Q: The target is large ribosomal subunit protein eL18 from Methanothermobacter thermautotrophicus.

Target sequence: MVRKITKTNPNLIKLIRNLRKKSSQEGAAIWKDVARRLERPTRNRAAVNISKINRHSDEDETVLVPGKVLGSGNLDHRVQVVALSFSQTARDKIERAGGECLTLGKIVEENPAIKNIKIIE

Starting nanobody, numbered sequentially along its chain: QLQLVETGGGLVKPGGSLRLSCVVSGFPIDLRAWAWVRQAPGKELEWVSSIRPRDGEIYYEDSVKGRFTISTDNAKNTLYLQMSSLKPEDTAVYYCARRRLFGLDSPDSYDHWGQGTQVTVSS

Here is the predicted structure of the unmutated complex.
């Protein structure tokens, strides 16, 4: 159930609904938590630079950003990153380090197996 | 920027051997896992073998175990498939591909593909 959304971004509203549905179907509270974080006004959503991901992750971890990943800083290890969106610079840096980017929309669509998710905002 | 180019296919008699090469450009091969995947005429894609160069994990589809050997040469940034004791049922286009890190169990398991090289095993 999406409450307090005052803007009509139909793609985001659909994503939030699908994340809540995923949480219920899998019994996994993380997707409901992510949906709640995405309901925040745009100005309050996470905007996380590569440097923060680098400091707060270890090699081969899966990091989830409930917002946008930005390209400032350096990444010195392989990480799997899930986010609402990525700048092209951020995508390039993650891939150059051997990692992979996946959007939350793709998580819902493809339903990949993901372990040990760490939220960074 | 990432490019995968396969070579080494051809026509060979049953019982023969071929060595396929996949030259990877624009990405260090030891940072990800790689696979050989084949498609016989009129058939779906079939996974053949996988390698994770950093830790040396290697896997084979049951029908090719003991006949095919996957390997890498990190200095040349190249993936290989040594095929021996070839059978007519090995006839296919062979692709090299980069495996996704997210654990998908579908045709979406690979995010980059080569153009393929034809292998034909015939009397």
């Amino acid at each position: 159930m999406v409450r307090k959304i005052t803007k009509t971004n139909p793609n985001l509203i659909k994503l939030i609904r699908n994340l809540r549905k995923k949480s219920s179907q899998e019994g996994a509270a993380i997707w409901k938590d992510v949906a709640r974080r995405l309901e925040r006004p745009t100005r309050n959503r996470a905007a996380v630079n590569i440097s923060k991901i680098n400091r707060h992750s270890d090699e081969d971890e899966t990091v989830l950003v409930p917002g946008k990943v930005l390209g400032s800083g350096n990444l010195d290890h392989r990480v799997q990153v899930v986010a609402l969106s990525f700048s092209q610079t951020a995508r390039d840096k993650i891939e150059r380090a051997g990692g992979e980017c996946l959007t939350l929309g793709k998580i819902v669509e493809e339903n990949p197996a993901i372990k040990n998710i760490k939220i960074i905002e | 920027q990432l490019q995968l180019v396969e070579t080494g296919g051809g026509l060979v008699k049953p019982g023969g051997s071929l060595r396929l090469s996949c030259v990877v450009s624009g990405f260090p091969i030891d940072l990800r896992a790689w696979a050989w995947v084949r498609q016989a005429p009129g058939k779906e894609l079939e996974w053949v073998s996988s390698i994770r160069p950093r830790d040396g994990e290697i896997y084979y589809e049951d029908s090719v175990k003991g006949r095919f050997t996957i390997s890498t040469d990190n200095a040349k940034n190249t993936l290989y498939l040594q095929m021996s004791s070839l059978k007519p049922e090995d006839t296919a286009v062979y692709y090299c591909a980069r495996r996704r890190l997210f654990g998908l169990d579908s045709p979406d398991s690979y995010d980059h593909w080569g153009q393929g090289t034809q292998v034909t095993v015939s009397s």

A: All structures and outcomes here are computed predictions, not laboratory measurements.

Q: What does Phe27→Tyr/Glu57→Ser/Arg99→Glu do to the binder?

A: Phe27, in CDR1, rests against target Gly98, while Glu57 in CDR2 and Arg99 in CDR3 have no lasting contacts. The mutant is expected to enhance affinity and becomes the running best. Tyr27 hydrogen-bonds to the backbone of target Glu95, and binder Arg98 gains a salt bridge to that glutamate. The added hydroxyl may help anchor this edge, but the three replacements cannot be judged separately.

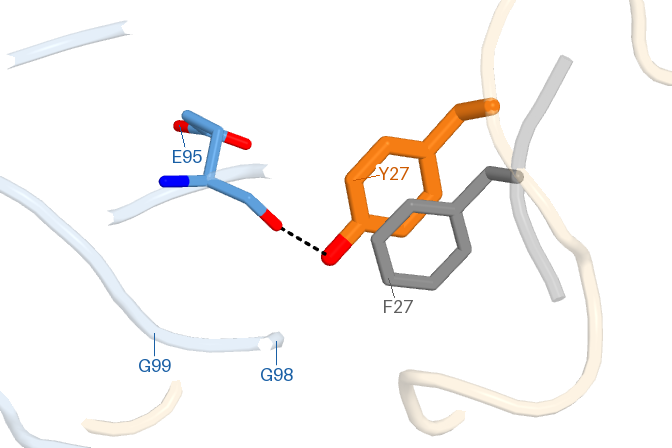
Phe27→Tyr beside target Glu95, Gly98 and Gly99, with the old side chain gray, the new one orange and target residues blue. These views use one predicted model apiece and draw its polar contacts as dashes; the description keeps to bonds found in a majority of the models.

Q: How about Ser57→Glu/Phe102→Leu/Asp108→Phe?

A: Only Phe102, in CDR3, steadily engages the target, lying against its Thr62, Gln80, Val82, Glu100, Leu102 and Ile114. The combination scores about level with the running best and is not kept. Leucine reaches the same patch except Val82, and its backbone hydrogen-bonds to target Glu100, although binder Arg100 loses its salt bridge there. A smaller hydrophobic side chain seems adequate in this setting.

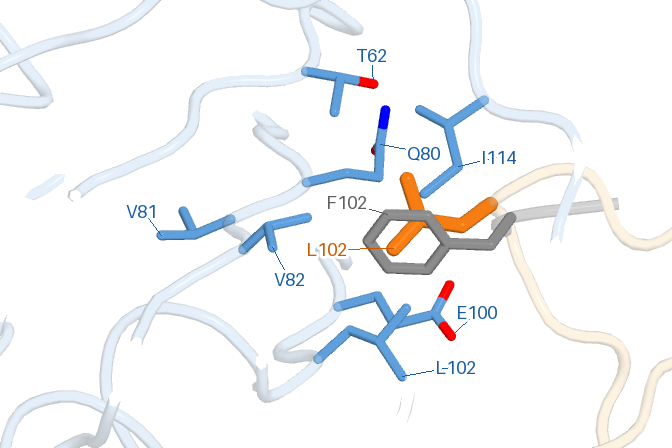
Phe102→Leu among target Gln80, Val82, Glu100, Leu102 and Ile114.

Q: What happens with Gly103→Asn?

A: This CDR3 glycine only grazes target Ala113. The replacement is predicted to be tolerated, leaving the running best unchanged. Asn103 makes a backbone-to-backbone hydrogen bond with target Ala113, and binder Leu104 reaches target Glu110, but these additions bring no evident benefit.

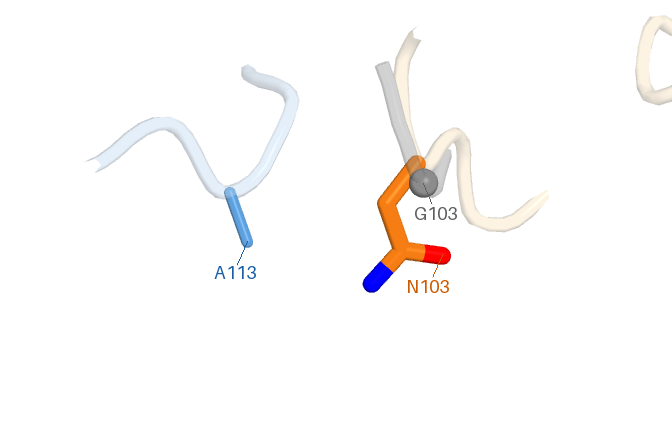
Gly103→Asn next to target Ala113.

Q: And Tyr27→Asn/Leu31→Asn/Leu104→Arg?

A: In CDR1, Tyr27 bonds to the backbone of target Glu95 and Leu31 covers target Gly98. In CDR3, Leu104 leans on target Pro112. The mutant scores far below the running best and is dropped. It has no reliable placement on the target, so its contacts are unknown. Trading hydrophobic surface for polar groups at all three sites is a plausible cause.

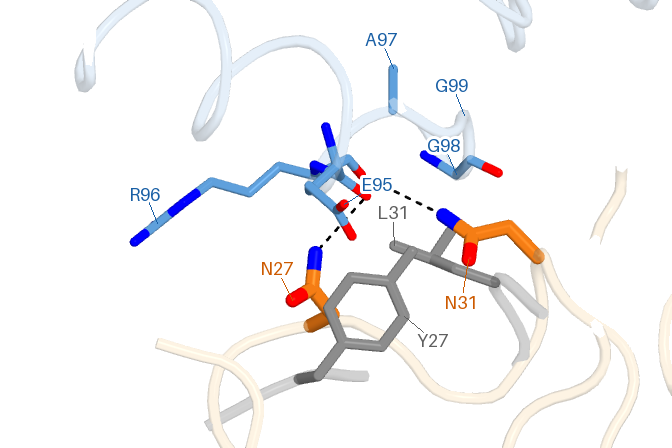
Tyr27→Asn/Leu31→Asn by the target stretch from Glu95 to Gly99.

Q: What comes of Leu104→Asn/Asp108→Tyr/Asp111→Lys?

A: Within CDR3, Leu104 touches target Pro112, Asp108 has no regular partner, and Asp111 sits near the similarly charged target Glu100. Predicted binding is about the same, so the running best stands. Lys111 forms a salt bridge with target Glu110 but also approaches target Lys106. Asn104 merely brushes target Ala113, and binder Arg98 loses its salt bridge. The gains and losses may cancel.

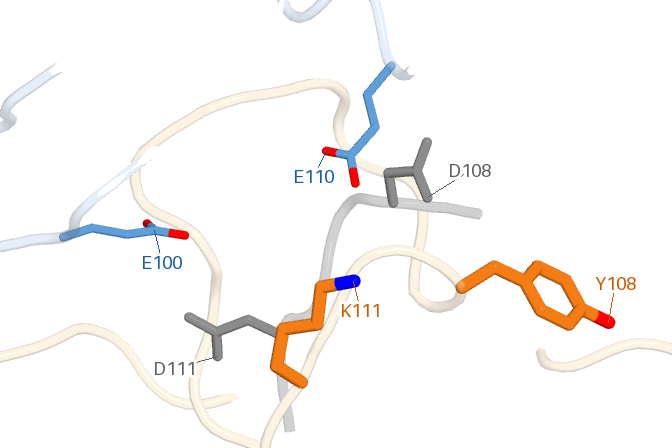
Asp108→Tyr/Asp111→Lys with target Glu100 and Glu110.

Q: What does Leu31→Gln do alone?

A: Leu31 lies over target Gly98. Replacing it is predicted to weaken binding greatly, so leucine stays. No dependable bound arrangement emerges. Glycine leaves its backbone exposed, and a nonpolar side chain probably suits that surface better than an amide that needs hydrogen-bond partners. This also fits the earlier mutant containing Asn31.

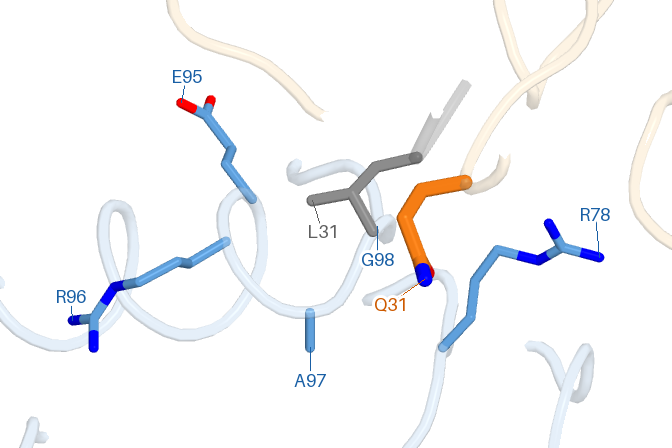
Leu31→Gln near target Arg78, Glu95 and Gly98.

Q: How does Tyr27→Phe/Gly103→Leu/Ser109→Gly fare?

A: Tyr27 bonds to target Glu95, Gly103 skims target Ala113, and Ser109 in CDR3 has no stable contact. Expected affinity hardly moves, and the mutant is set aside. Phe27 returns to target Gly98 and binder Arg98 loses its salt bridge, while Leu103 gains a backbone hydrogen bond with target Ala113. The tyrosine hydroxyl appears dispensable here, perhaps because CDR3 compensates.

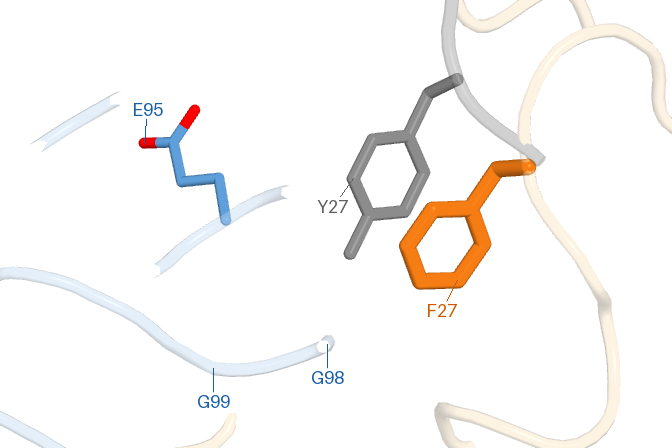
Tyr27→Phe alongside target Glu95, Gly98 and Gly99.

Q: What about Tyr27→Asn/Leu101→Arg/Phe102→Tyr?

A: Leu101, in CDR3, nestles against target Arg78, Gln80, Gly99 and Glu100, bonding to the last through its backbone. Phe102 covers the adjoining hydrophobic patch, and Tyr27 holds target Glu95. The modelled interface deteriorates sharply, and nothing is kept. The binder's position becomes uncertain. Arginine might be repelled by target Arg78, and a hydroxyl might be costly to bury at position 102, but neither effect is isolated.

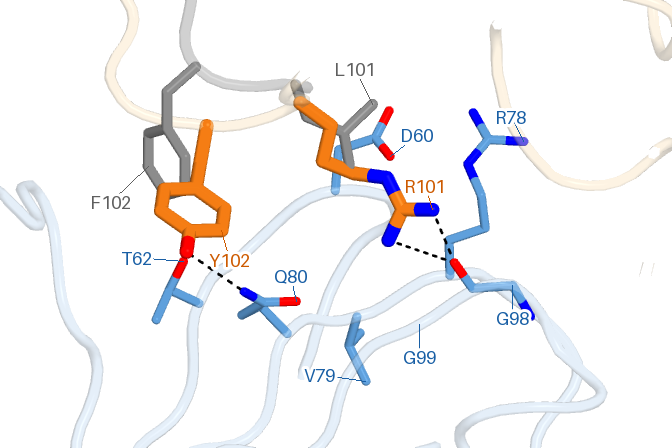
Leu101→Arg/Phe102→Tyr, with the old binder laid onto the new pose, near target Asp60, Thr62, Arg78 and Gln80.

Q: And Leu101→Arg/Gly103→Phe/Asp108→His?

A: Leu101 occupies its site beside target Arg78, Gly103 hardly reaches target Ala113, and Asp108 lacks a steady partner. This set is expected to reduce affinity and is discarded. Again, no trustworthy contacts can be assigned. Both mutants carrying Arg101 lose ground, suggesting that the site disfavors positive charge, although each includes other replacements.

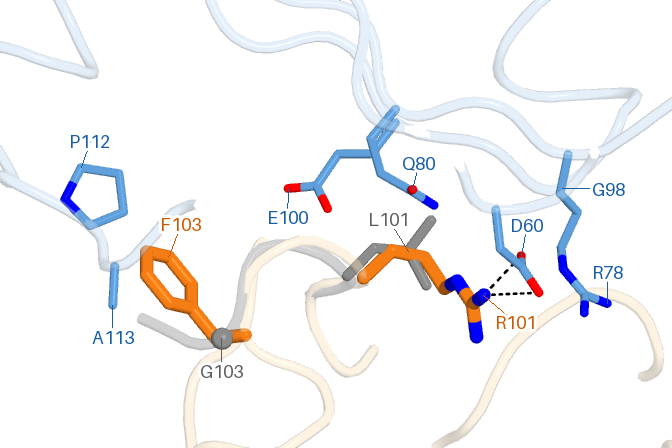
Leu101→Arg/Gly103→Phe with target Arg78, Gln80, Glu100 and Ala113.

Q: What is predicted for Gly103→Asn/Pro107→Arg/Tyr110→Phe?

A: Of these CDR3 residues, Gly103 lightly touches target Ala113 and the others make no consistent contact. The mutant scores slightly above the running best and takes its place. Asn103 bonds backbone to backbone with target Ala113, and the Phe102 backbone bonds to target Glu100, while binder Arg100 loses its salt bridge to target Glu110. Asn103 alone is neutral, so the contacts do not readily explain this small gain.

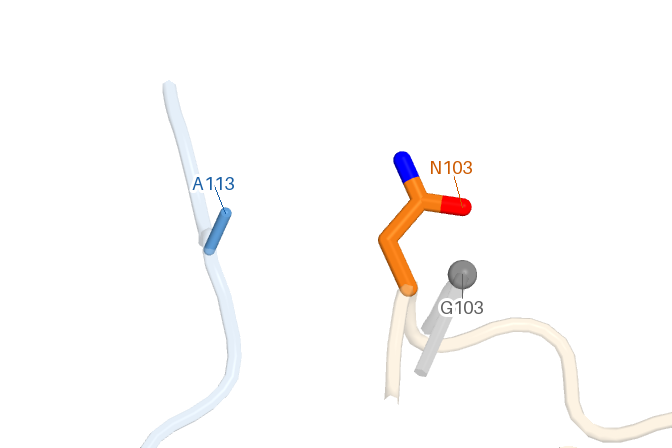
Gly103→Asn and target Ala113.

Q: Does Ile58→Thr change anything?

A: Ile58, in CDR2, has no persistent contact with the target. The replacement is predicted to be tolerated, without an advantage, and is not carried forward. Thr58 finds no partner either, which may explain the indifference, despite shifts elsewhere such as a hydrogen bond from binder Ser106 to target Glu110.

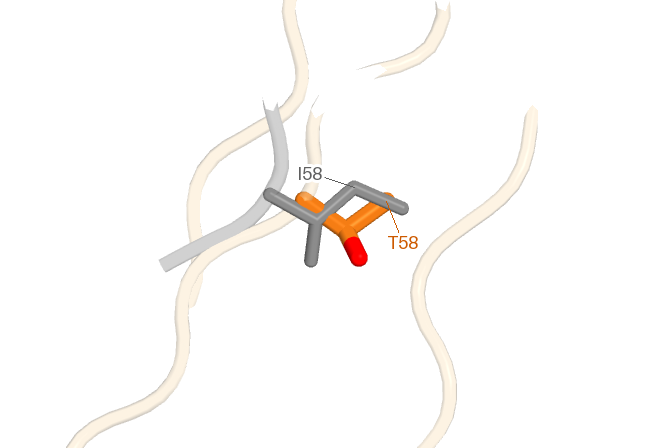
Ile58→Thr, with no target residue close enough to be drawn.

Q: What of Tyr27→Phe/Phe102→Leu/Asp108→Phe?

A: Tyr27 bonds to and rests on target Glu95, Phe102 covers the patch around target Val82, and Asp108 now lies against target Glu110. Together the replacements are predicted to be damaging, so the running best remains. Phe27 lacks the hydrogen bond, the leucine misses target Val82, and binder Arg32 loses its salt bridge to target Glu100. Each replacement appears in an earlier neutral mutant, so the cost may be cumulative or depend on the surrounding sequence.

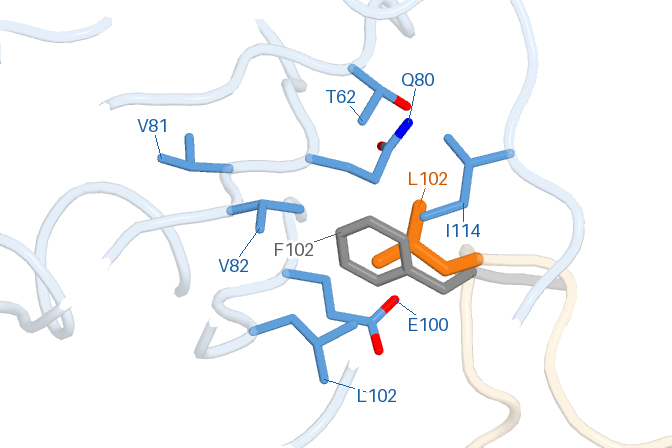
Phe102→Leu facing target Gln80, Val82, Leu102 and Ile114.

Q: How does Phe102→Thr compare with the running best?

A: The phenylalanine contacts target Gln80, Val82, Glu100, Leu102 and Ile114. Threonine is predicted to weaken binding and is not adopted. It hydrogen-bonds to target Gln80 and Glu100 but no longer reaches Val82, and the salt bridge from binder Arg32 disappears again. New polar bonds apparently cannot make up for the ring's broad hydrophobic coverage.

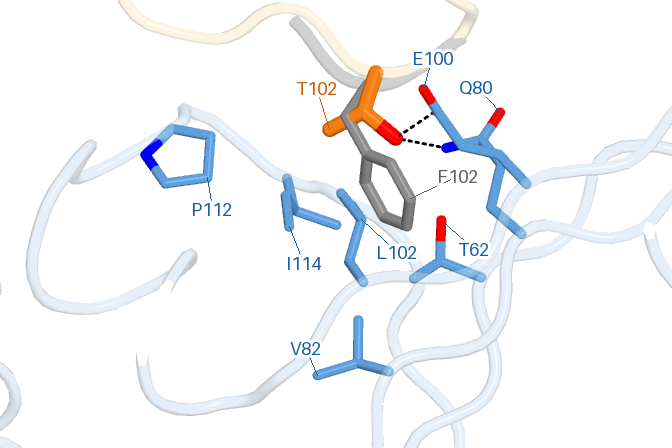
Phe102→Thr amid target Gln80, Val82, Glu100, Leu102 and Ile114.

Q: And Leu104→Phe?

A: Leu104 touches only target Pro112. The modelled interface improves, making this mutant the running best. Phe104 spans target Leu102, Glu110 and Pro112, and binder Asn103 settles against target Ala113. The larger ring probably extends the hydrophobic contact begun by binder Phe102, outweighing the loss of that residue's backbone hydrogen bond.

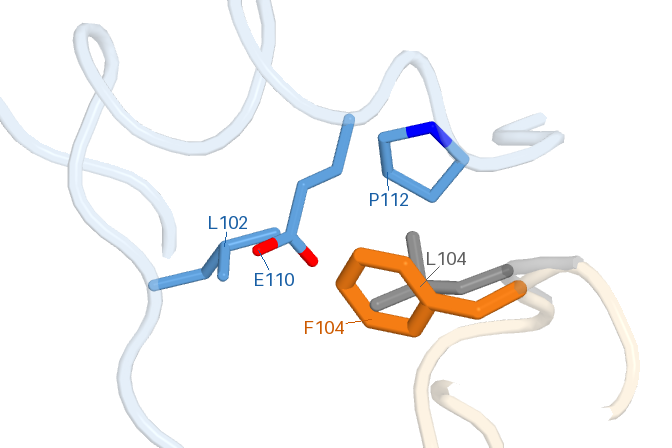
Leu104→Phe beside target Leu102, Glu110 and Pro112.

Q: What does Asp108→Phe do by itself?

A: Asp108 sits close to target Glu110, another negative charge. The replacement is predicted to be slightly advantageous and joins the running best. Phe108 makes no sustained target contact, so relief of repulsion is a likelier reason than new packing. In the earlier combinations, a benefit this small could be masked.

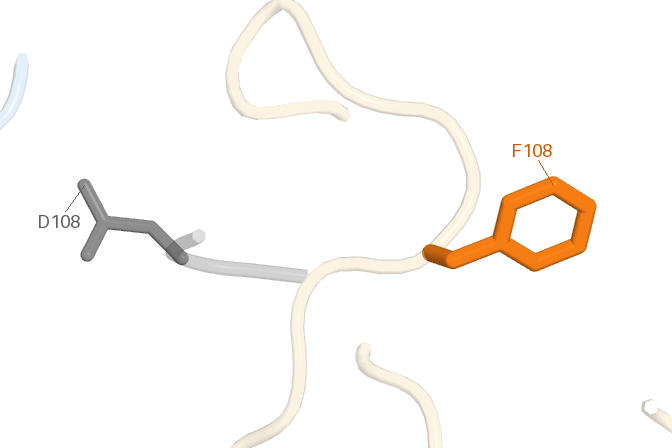
Asp108→Phe, with the old binder laid onto the new pose and no target residue near enough to draw.

Q: How about Leu101→Phe/Phe102→Asp/Phe104→Ser?

A: These residues cover a strip of the target running from Arg78 past Val82 and Leu102 to Pro112. The mutant is expected to reduce affinity severely and is rejected. Its bound position cannot be established. Aspartate would bring charge onto a hydrophobic patch beside target Glu100, serine would give up the ring's coverage, and phenylalanine might crowd position 101. Any of these could contribute.

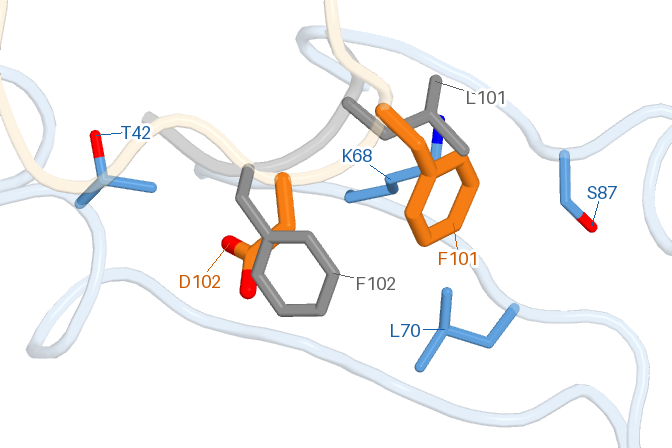
Leu101→Phe/Phe102→Asp, with the old binder laid onto the new pose, near target Thr42, Lys68, Leu70 and Ser87.

Q: What happens with Phe104→Met?

A: Phe104 lies across target Leu102, Glu110 and Pro112. Methionine scores about the same, so phenylalanine is retained. Met104 keeps target Glu110 and Pro112 but loses Leu102, and binder Arg100 loses its salt bridge to target Glu100. A long, flexible nonpolar side chain seems able to stand in for the ring.

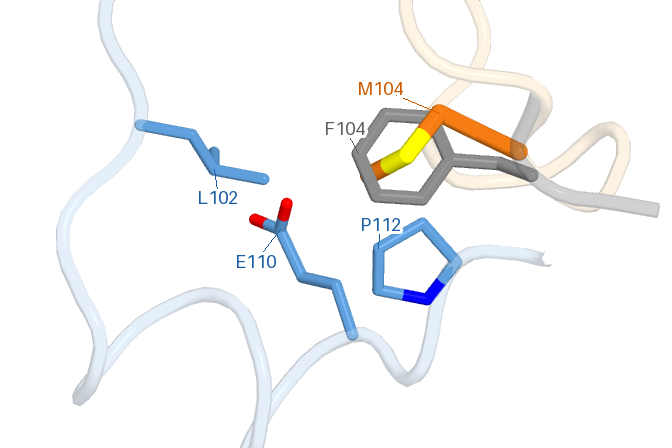
Phe104→Met with target Leu102, Glu110 and Pro112.

Q: Which design is the best overall?

A: It carries Phe27→Tyr/Glu57→Ser/Arg99→Glu/Gly103→Asn/Leu104→Phe/Pro107→Arg/Asp108→Phe/Tyr110→Phe. It scores far above the starting nanobody, and its interface is predicted with moderate confidence.

Final sequence: QLQLVETGGGLVKPGGSLRLSCVVSGYPIDLRAWAWVRQAPGKELEWVSSIRPRDGSIYYEDSVKGRFTISTDNAKNTLYLQMSSLKPEDTAVYYCARERLFNFDSRFSFDHWGQGTQVTVSS

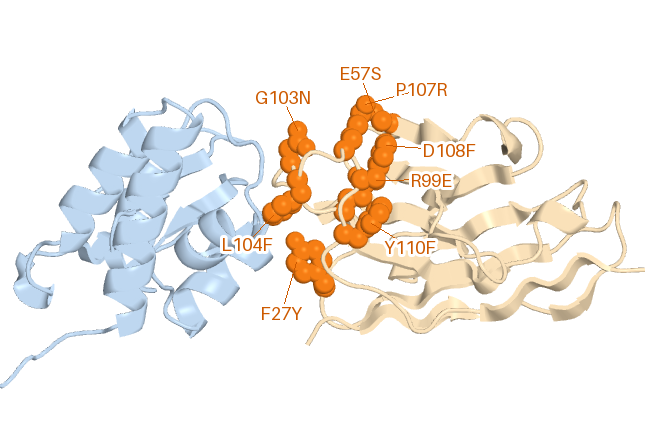
The whole final complex, with the target pale blue, the binder pale orange and side chains that differ from the start as orange spheres.

Q: What does this target want from a binder?

A: The predictions favor a hydrophobic CDR3 surface: leucine at 101 beside target Arg78 and Gln80, phenylalanine at 102 over target Val82, Leu102 and Ile114, and phenylalanine or methionine at 104 against target Pro112. Leucine at binder position 102 is tolerated in only one of its two settings. In CDR1, they favor Leu31 on target Gly98, with weaker evidence for Tyr27 bonding to target Glu95.

Around this core, binder Arg32, Arg54, Arg98 and Arg100 pair with the target's acidic residues, although no mutant tests them directly. Removing the binder's negative charge at 108, near target Glu110, appears to help a little.

The predictions argue against polar replacements at binder positions 31 and 102 and, less certainly, arginine at 101. An extra hydrogen bond is not enough to expect tighter binding, especially when it costs hydrophobic contact.